Mutating a nanobody against a Roadblock/LAMTOR2 domain protein

The target was a Roadblock/LAMTOR2 domain-containing protein from Myxococcia, and the binder was a nanobody of 117 residues. Every structure and every effect on binding described here was computed rather than measured.

Target sequence: MNSTARSPIRVTPLPRPGRRVAERRKQRSKGTGDAIELALSAAAQGSDLDVVLIADDYGMLVASSSTDLDLEMLAAITPIVSRGRAKATIKRNGEHRDLSVKSIKVLGETLHVAALGGQPSTRALGVMRSVTAARRILG

Starting nanobody: QWQLVESGGGLVQAGGSLRLSCTASGFGFSILFMGWYRQTAGNEREWVAFILKDGDLIYADSVKGRFTISRDNAKNTVYLQMNSLKPEDTAVYYCAAYDRRRRENSWGQGTPVTVSS

Backbone model:
């Protein structure tokens, strides 16, 4: 299982408008990726969540808390859930886990912070902590 | 070439049940999830329920506990069992399949559901 589903180059944070600067983006993503993953892991632990992740508007994983979960599918649905009521119930093997999503703008790009599990109020706090971290670290 | 063919819509009284079906044919191995959206007049399509490739079932809050999504892999068919229907569930229901490589949905033609008081 690939728990380090880091974005291969890609999609992400917009550099200067209208241009792609792959080498600078890759270098920034590497250092920023470590910092944001630590912050998200602290938020997940502090709110007893299964995982916190950030996805872009195309459903690509930008960052996550430490996890053994495969996040590809969860990242892909995150922008879809955000456009609805920003909440979903995920059912697996008779167990239910709730997902909460909050969308934010960072450097002109829409990102979606999603938290899975926990109780509603602690999940909301975990989301708020993660949004604060995303604005500080990815901004 | 993807094709999604929906069936099962119709008129039903509040409190009743319907079962929608969506059969997919064509290119299937890159699909991350399949499921249902619905659309009421004057509004955008809203998602209802999905079944992910790994088997996870995802529900919107408005339908959890009343609707059940399921899949028959042998028939390449996804079902939406709708119980305890309310007039608010009246909509055109669309099957959708999300393709990983294209990063977009393929859509069925829509099947109307009307729930009368």
């Amino acid at each position: 299982m690939n728990s380090t589903a880091r974005s291969p180059i890609r999609v992400t944070p917009l550099p200067r408008p209208g241009r792609r600067v792959a080498e600078r983006r890759k270098q920034r993503s590497k250092g920023t990726g470590d910092a944001i993953e630590l912050a998200l892991s602290a938020a997940a632990q502090g709110s007893d969540l299964d995982v916190v992740l950030i996805a872009d508007d195309y459903g690509m994983l930008v960052a996550s808390s430490s996890t053994d979960l495969d996040l590809e599918m969860l990242a892909a649905i995150t922008p879809i859930v955000s456009r609805g009521r920003a909440k979903a119930t995920i059912k697996r093997n008779g167990e239910h886990r709730d997902l909460s999503v909050k969308s934010i703008k960072v450097l002109g790009e829409t990102l979606h912070v999603a938290a899975l599990g926990g109780q509603p109020s602690t999940r909301a706090l975990g989301v708020m902590r993660s949004v604060t971290a995303a604005r500080r670290i990815l901004g | 070439q993807w094709q999604l063919v929906e069936s099962g819509g119709g008129l039903v009284q509040a409190g009743g049940s319907l079962r929608l079906s969506c059969t997919a044919s064509g290119f299937g191995f890159s699909i991350l999830f399949m499921g249902w959206y619905r659309q009421t007049a004057g509004n955008e399509r809203e998602w209802v329920a999905f079944i992910l490739k790994d088997g996870d079932l995802i529900y919107a809050d408005s339908v959890k506990g009343r609707f059940t999504i399921s899949r028959d892999n042998a028939k390449n068919t996804v079902y939406l069992q709708m119980n305890s229907l309310k007039p608010e569930d009246t909509a055109v229901y669309y099957c959708a399949a999300y393709d990983r490589r294209r990063r977009e949905n393929s859509w069925g033609q829509g099947t109307p559901v009307t729930v009368s008081s």

Residues are numbered sequentially along each chain, without an antibody numbering scheme. In the starting model, the nanobody lay across a helix and a strand of the target. Its L32, L52, K53 and D54 gathered around target M73 on the helix, while its F33, W47 and F50 covered the hydrophobic stretch of A76, I77, I80 and V81. Binder L57 and Y59 formed backbone hydrogen bonds with K91 and T89 of the target strand. Salt bridges joined binder D54 and D56 to target R92, and binder R100 to target E72.

Each candidate was made from, and compared with, the best design so far, called the template. The starting design was the first template.

1. The CDR2 mutations F50R, D54P and L57F together were predicted to weaken binding greatly. In the template, these residues had touched target I80, M73 and R92, and K91, respectively, but the candidate could not be placed reliably. A charge beside the hydrophobic helix or a proline restricting the loop may have been responsible, though the three effects could not be separated.

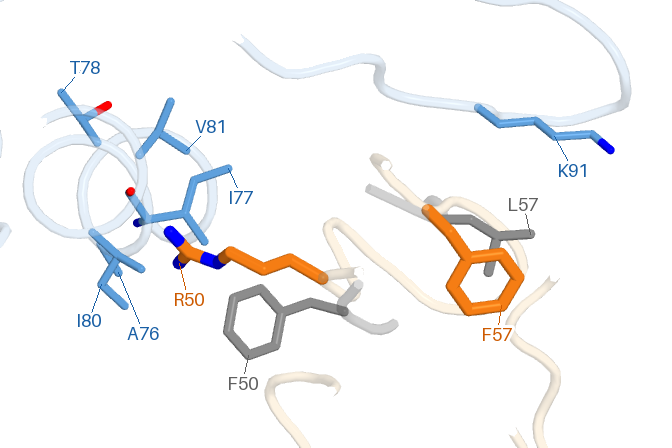
F50R and L57F, overlaid on the earlier pose near target I77, I80 and K91, with old side chains in gray, new ones in orange and target residues in blue. Dashes in these pictures mark polar contacts in a single prediction; a bond that most other predictions lack is treated as absent in the text.

2. D54W, in CDR2, was disfavored by the calculation. The aspartate had rested against target M73 and paired with R92, whereas the tryptophan candidate had no dependable binding pose. The large ring may have been hard to accommodate there.

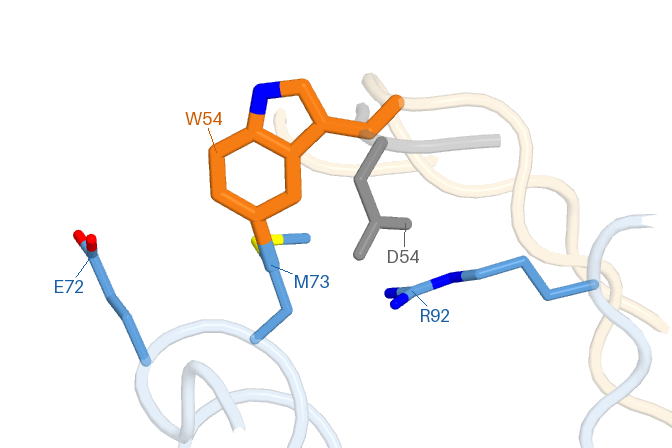
D54W beside target E72, M73 and R92.

3. With D54N, predicted affinity increased. Asparagine kept the contact with target M73 and gave up the salt bridge to R92. Since binder D56 already paired with that arginine, a second negative charge may have been unnecessary, and a neutral group of similar size costs less to withdraw from water. This candidate became the template.

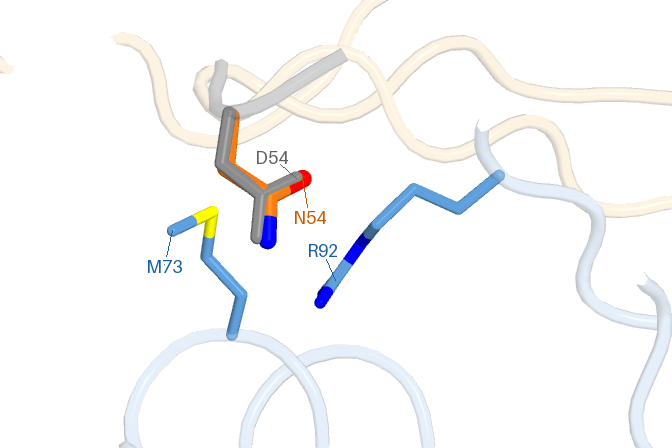
D54N beside target M73 and R92.

4. I58V, in CDR2, was predicted to boost binding. Valine, one carbon smaller, touched the same target residues, I77 on the helix and I90 on the strand. It may have fitted more easily between them, but the contacts alone did not explain the gain. The mutation was carried forward.

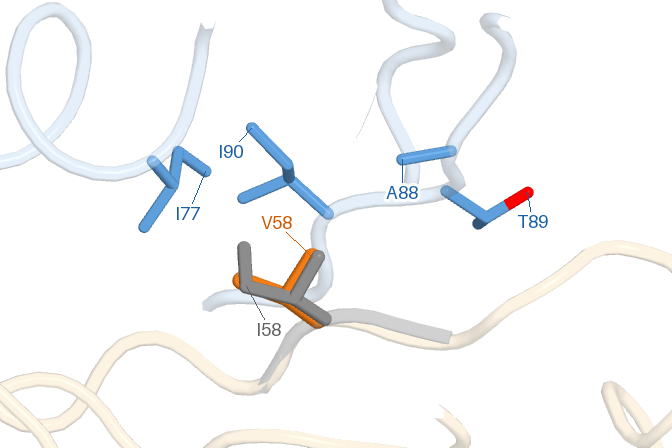
I58V among target I77, A88, T89 and I90.

5. For Y59E, in CDR2, the predicted effect was negative. Glutamate preserved the backbone hydrogen bond with target T89 and added a salt bridge to K91, but binder K64 lost its hydrogen bond to T89. Exposed salt bridges often contribute little, and this one apparently did not repay what was lost.

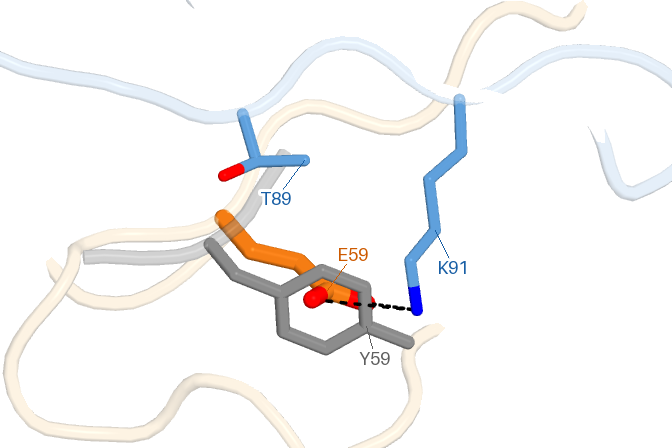
Y59E next to target T89 and K91.

6. N54M was strongly disfavored by the calculation. Methionine lay against target M73 just as asparagine had, so no missing contact accounted for the drop. A short polar side chain may have suited this part of the loop better than a long hydrophobic one.

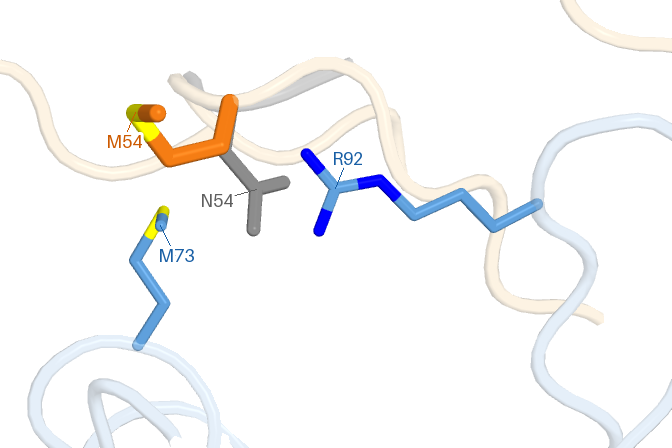
N54M with target M73 and R92.

7. With L52Y, in CDR2, predicted affinity decreased sharply. Leucine had nestled against target M73, and with tyrosine the model found no convincing arrangement of the complex. The space beside the helix was probably too tight for a rigid ring bearing a hydroxyl.

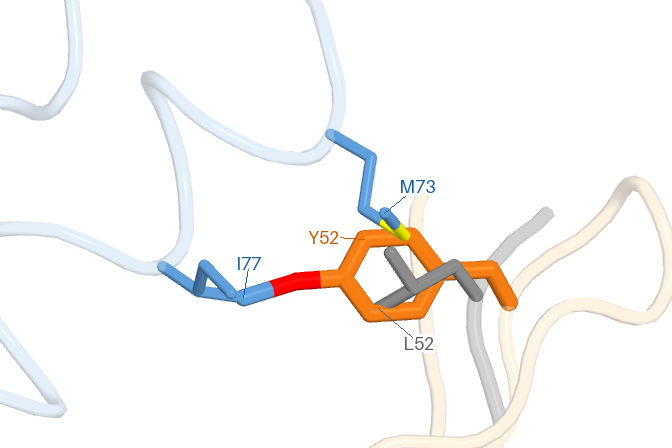
L52Y near target M73 and I77.

8. L57D was predicted to diminish binding. The backbone hydrogen bond with target K91 survived, but aspartate no longer rested against that lysine, and binder Y59 came into contact with it instead. The short side chain seemed unable to cover the lysine's hydrocarbon stem, and its opposite charge produced no salt bridge.

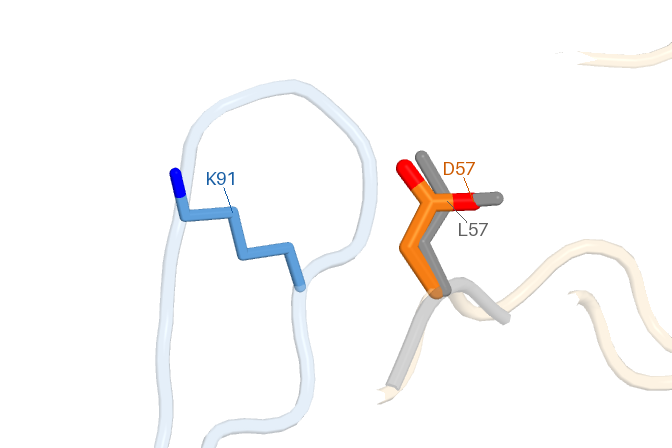
L57D alongside target K91.

9. N54E had a large negative predicted effect. Contact with target M73 persisted, and glutamate did not recover the salt bridge that aspartate had made with target R92. The unchanged contacts left the cause open, although the result again suggested a preference for a short, neutral residue.

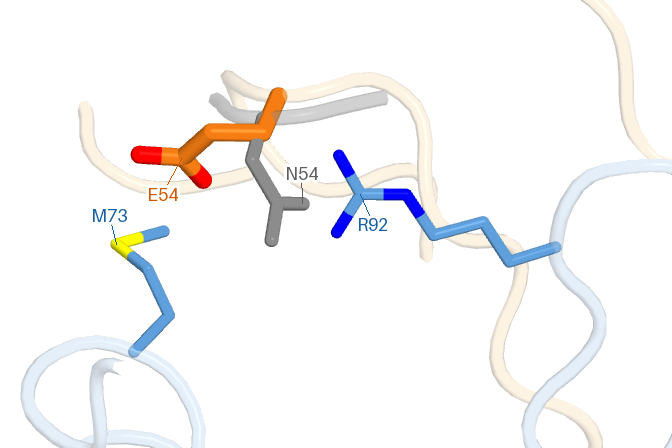
N54E near target M73 and R92.

10. Combining F33W in CDR1, Y59H in CDR2 and R100K in CDR3 was predicted to diminish binding severely. Tryptophan kept the contacts with target A76, I77 and I80, and histidine kept the backbone bond to T89, but lysine only grazed E72, losing the salt bridge. Binder N54 also left target M73, and binder K64 lost its hydrogen bond to T89. New contacts from binder W47, L52 and S62 evidently did not compensate, and no single mutation could be blamed.

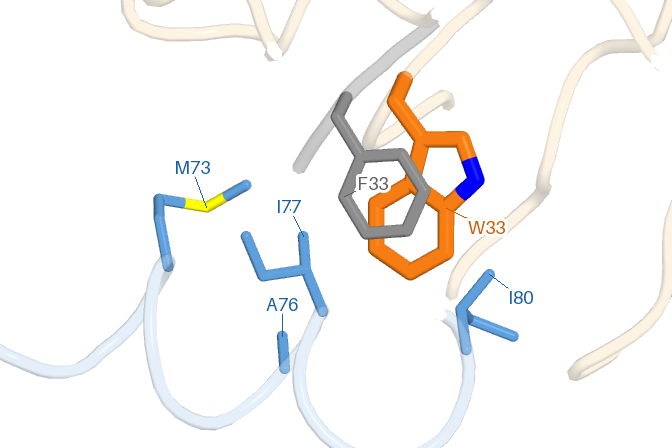
F33W facing target M73, A76, I77 and I80.

11. D56E, in CDR2, was predicted to weaken binding. Both acids touched target I90 and formed a salt bridge with R92, and binder Y98 even gained a hydrogen bond to the backbone of target Y58. These contacts did not explain the decline, but the longer, more flexible side chain may have been costlier to hold in place.

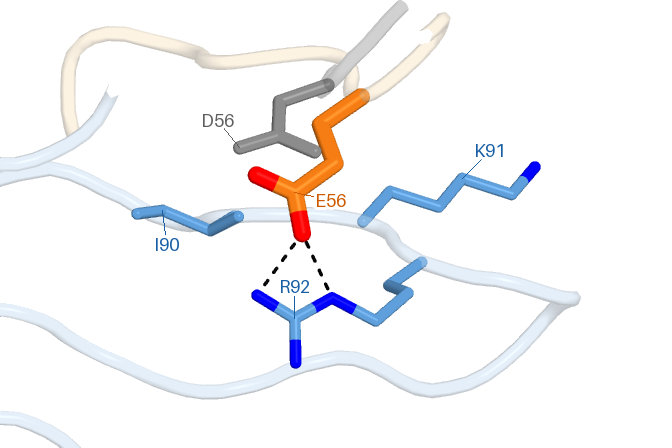
D56E beside target I90, K91 and R92.

12. K53P, in CDR2, was favored by the calculation. Lysine had only brushed target M73 in the template, whereas proline sat against it. Binder F33 exchanged its contact with target I80 for one with M73, binder L52 reached I77, and binder R100 reached A76. Proline may have stiffened the loop in a shape that matched the helix. This candidate became the template.

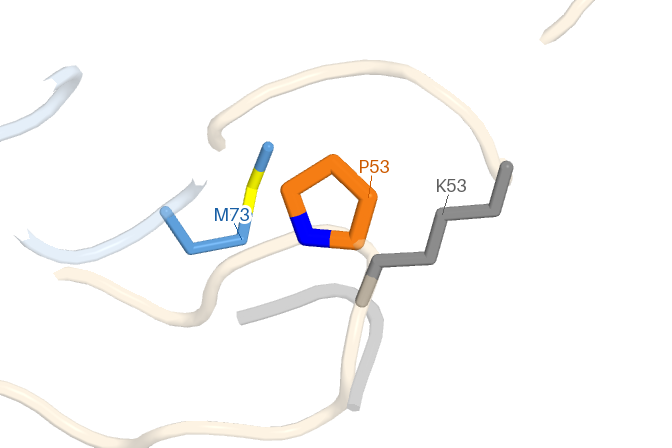
K53P next to target M73.

13. F50D and L57E in CDR2, together with R102T in CDR3, were predicted to strengthen binding. Aspartate at 50 retained contact with target I77 but not I80, while binder W47 traded target V81 for G84. Glutamate at 57 kept both the backbone bond and the packing with target K91, perhaps because it was longer than the aspartate tried earlier. Neither residue at 102 touched the target consistently. The contacts gave no clear reason for the gain, and none of the mutations could be credited alone. All three entered the template.

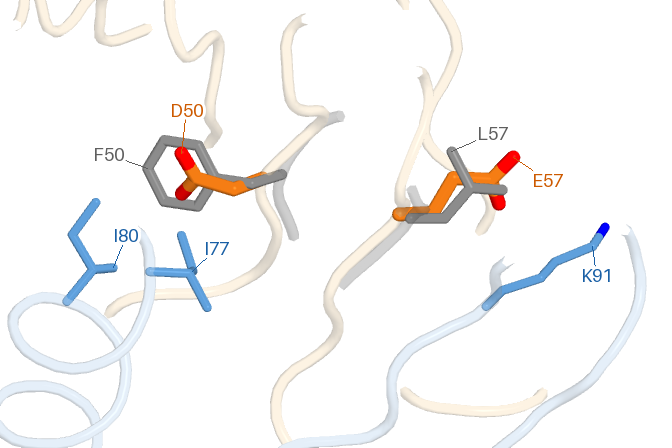
L57E and F50D with target I77, I80 and K91.

14. When D56E was made in this template, predicted affinity decreased steeply. Glutamate maintained the salt bridge to target R92 and added contact with I90. In both backgrounds, then, the shorter acid was preferred, possibly for reasons of geometry that the contacts did not reveal.

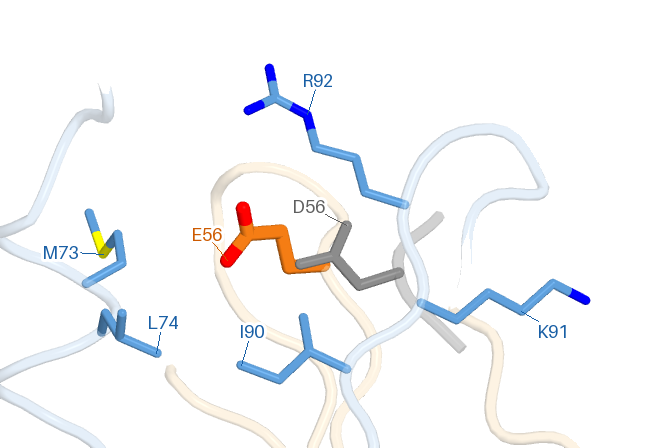
D56E among target M73, L74, I90, K91 and R92.

15. For N54I, the predicted effect was strongly negative. Isoleucine still touched target M73, but binder D50 lost target I77. Meanwhile, the binder's framework residues E46, W47 and K64 gained interactions with target R85, V81 and T89, respectively. Asparagine readily adopts turn conformations that are difficult for branched residues such as isoleucine, so loop shape may have mattered more than these additions.

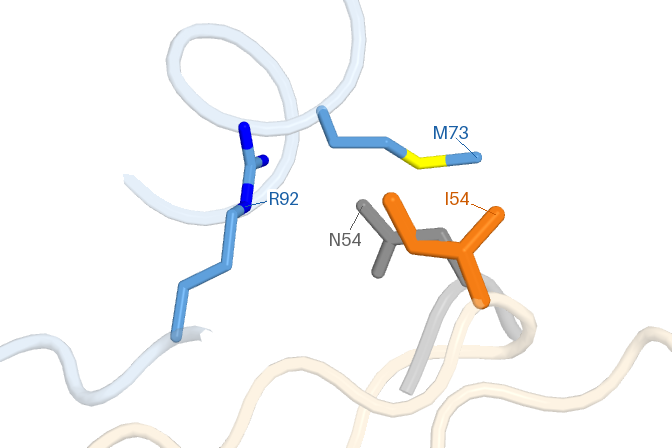
N54I near target M73 and R92, with the old binder overlaid on the new pose.

16. R100I, in CDR3, was heavily disfavored by the calculation. Arginine had paired with target E72 and leaned on A76, and isoleucine scarcely reached either. The nanobody shifted, bringing its Y37 and R45 against target V11 and separating its R103 from target Y58. Together with the candidate containing R100K, this suggested that arginine's reach and charged tip helped anchor CDR3.

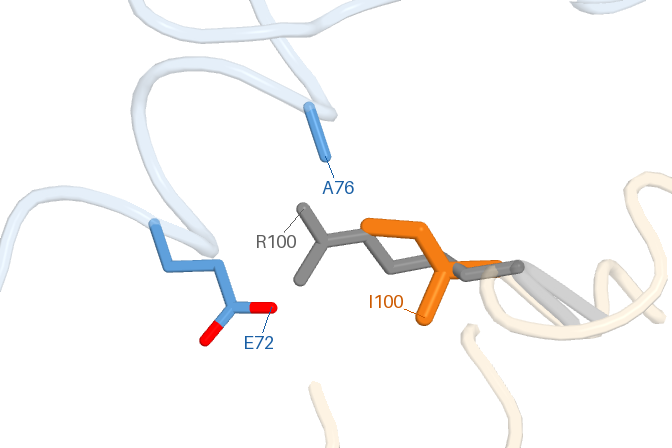
R100I near target E72 and A76, with the old binder overlaid on the new pose.

17. The combination of F33V, D56W and Y59M was predicted to weaken binding greatly. Valine lost the contacts that phenylalanine had made with target M73 and A76. Tryptophan spread across target D70, M73, L74, I90 and R92 but could not form the salt bridge, while methionine preserved the backbone bond to T89. The broader contact apparently failed to offset the losses, although each mutation's share remained unknown.

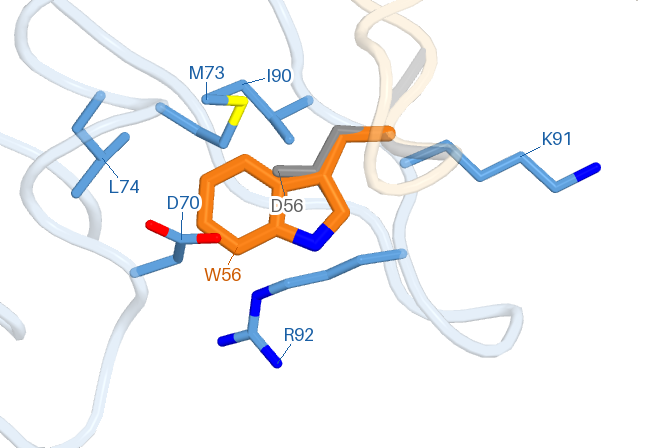
D56W among target D70, M73, L74, I90 and R92, with the old binder overlaid on the new pose.

The best design overall was candidate 13, which carried F50D, K53P, D54N, L57E, I58V and R102T. The calculation favored it over the start by a wide margin, and its interface was modelled with confidence.

Final nanobody: QWQLVESGGGLVQAGGSLRLSCTASGFGFSILFMGWYRQTAGNEREWVADILPNGDEVYADSVKGRFTISRDNAKNTVYLQMNSLKPEDTAVYYCAAYDRRTRENSWGQGTPVTVSS

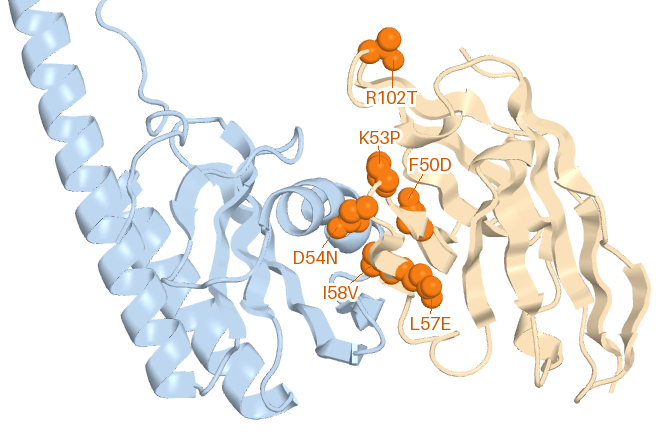
The final complex, with the target in pale blue, the binder in pale orange and the side chains that differ from the start as orange spheres.

Against this target, the predictions favored a binder that covered the helix with compact side chains and paired with the strand through its backbone. Binder F33, L52, P53 and N54 surrounded target M73, binder V58 spanned target I77 and I90, and binder W47 covered target I80, G84 and A88. Positions 57 and 59 supplied the backbone bonds, doing best with tyrosine at 59 and a side chain at 57 long enough to lie against target K91. The preferred charge partners were a short aspartate at 56 for target R92 and an arginine at 100 for target E72. Binder D50, E57 and T102 were supported only as a group.

The predictions argued against a tyrosine ring at 52, larger or acidic replacements for asparagine at 54, a longer acid at 56, aspartate at 57, glutamate at 59 and removal of the arginine at 100. Added contacts or salt bridges were no guarantee of higher predicted affinity, and side chains of the appropriate size and shape appeared to matter more.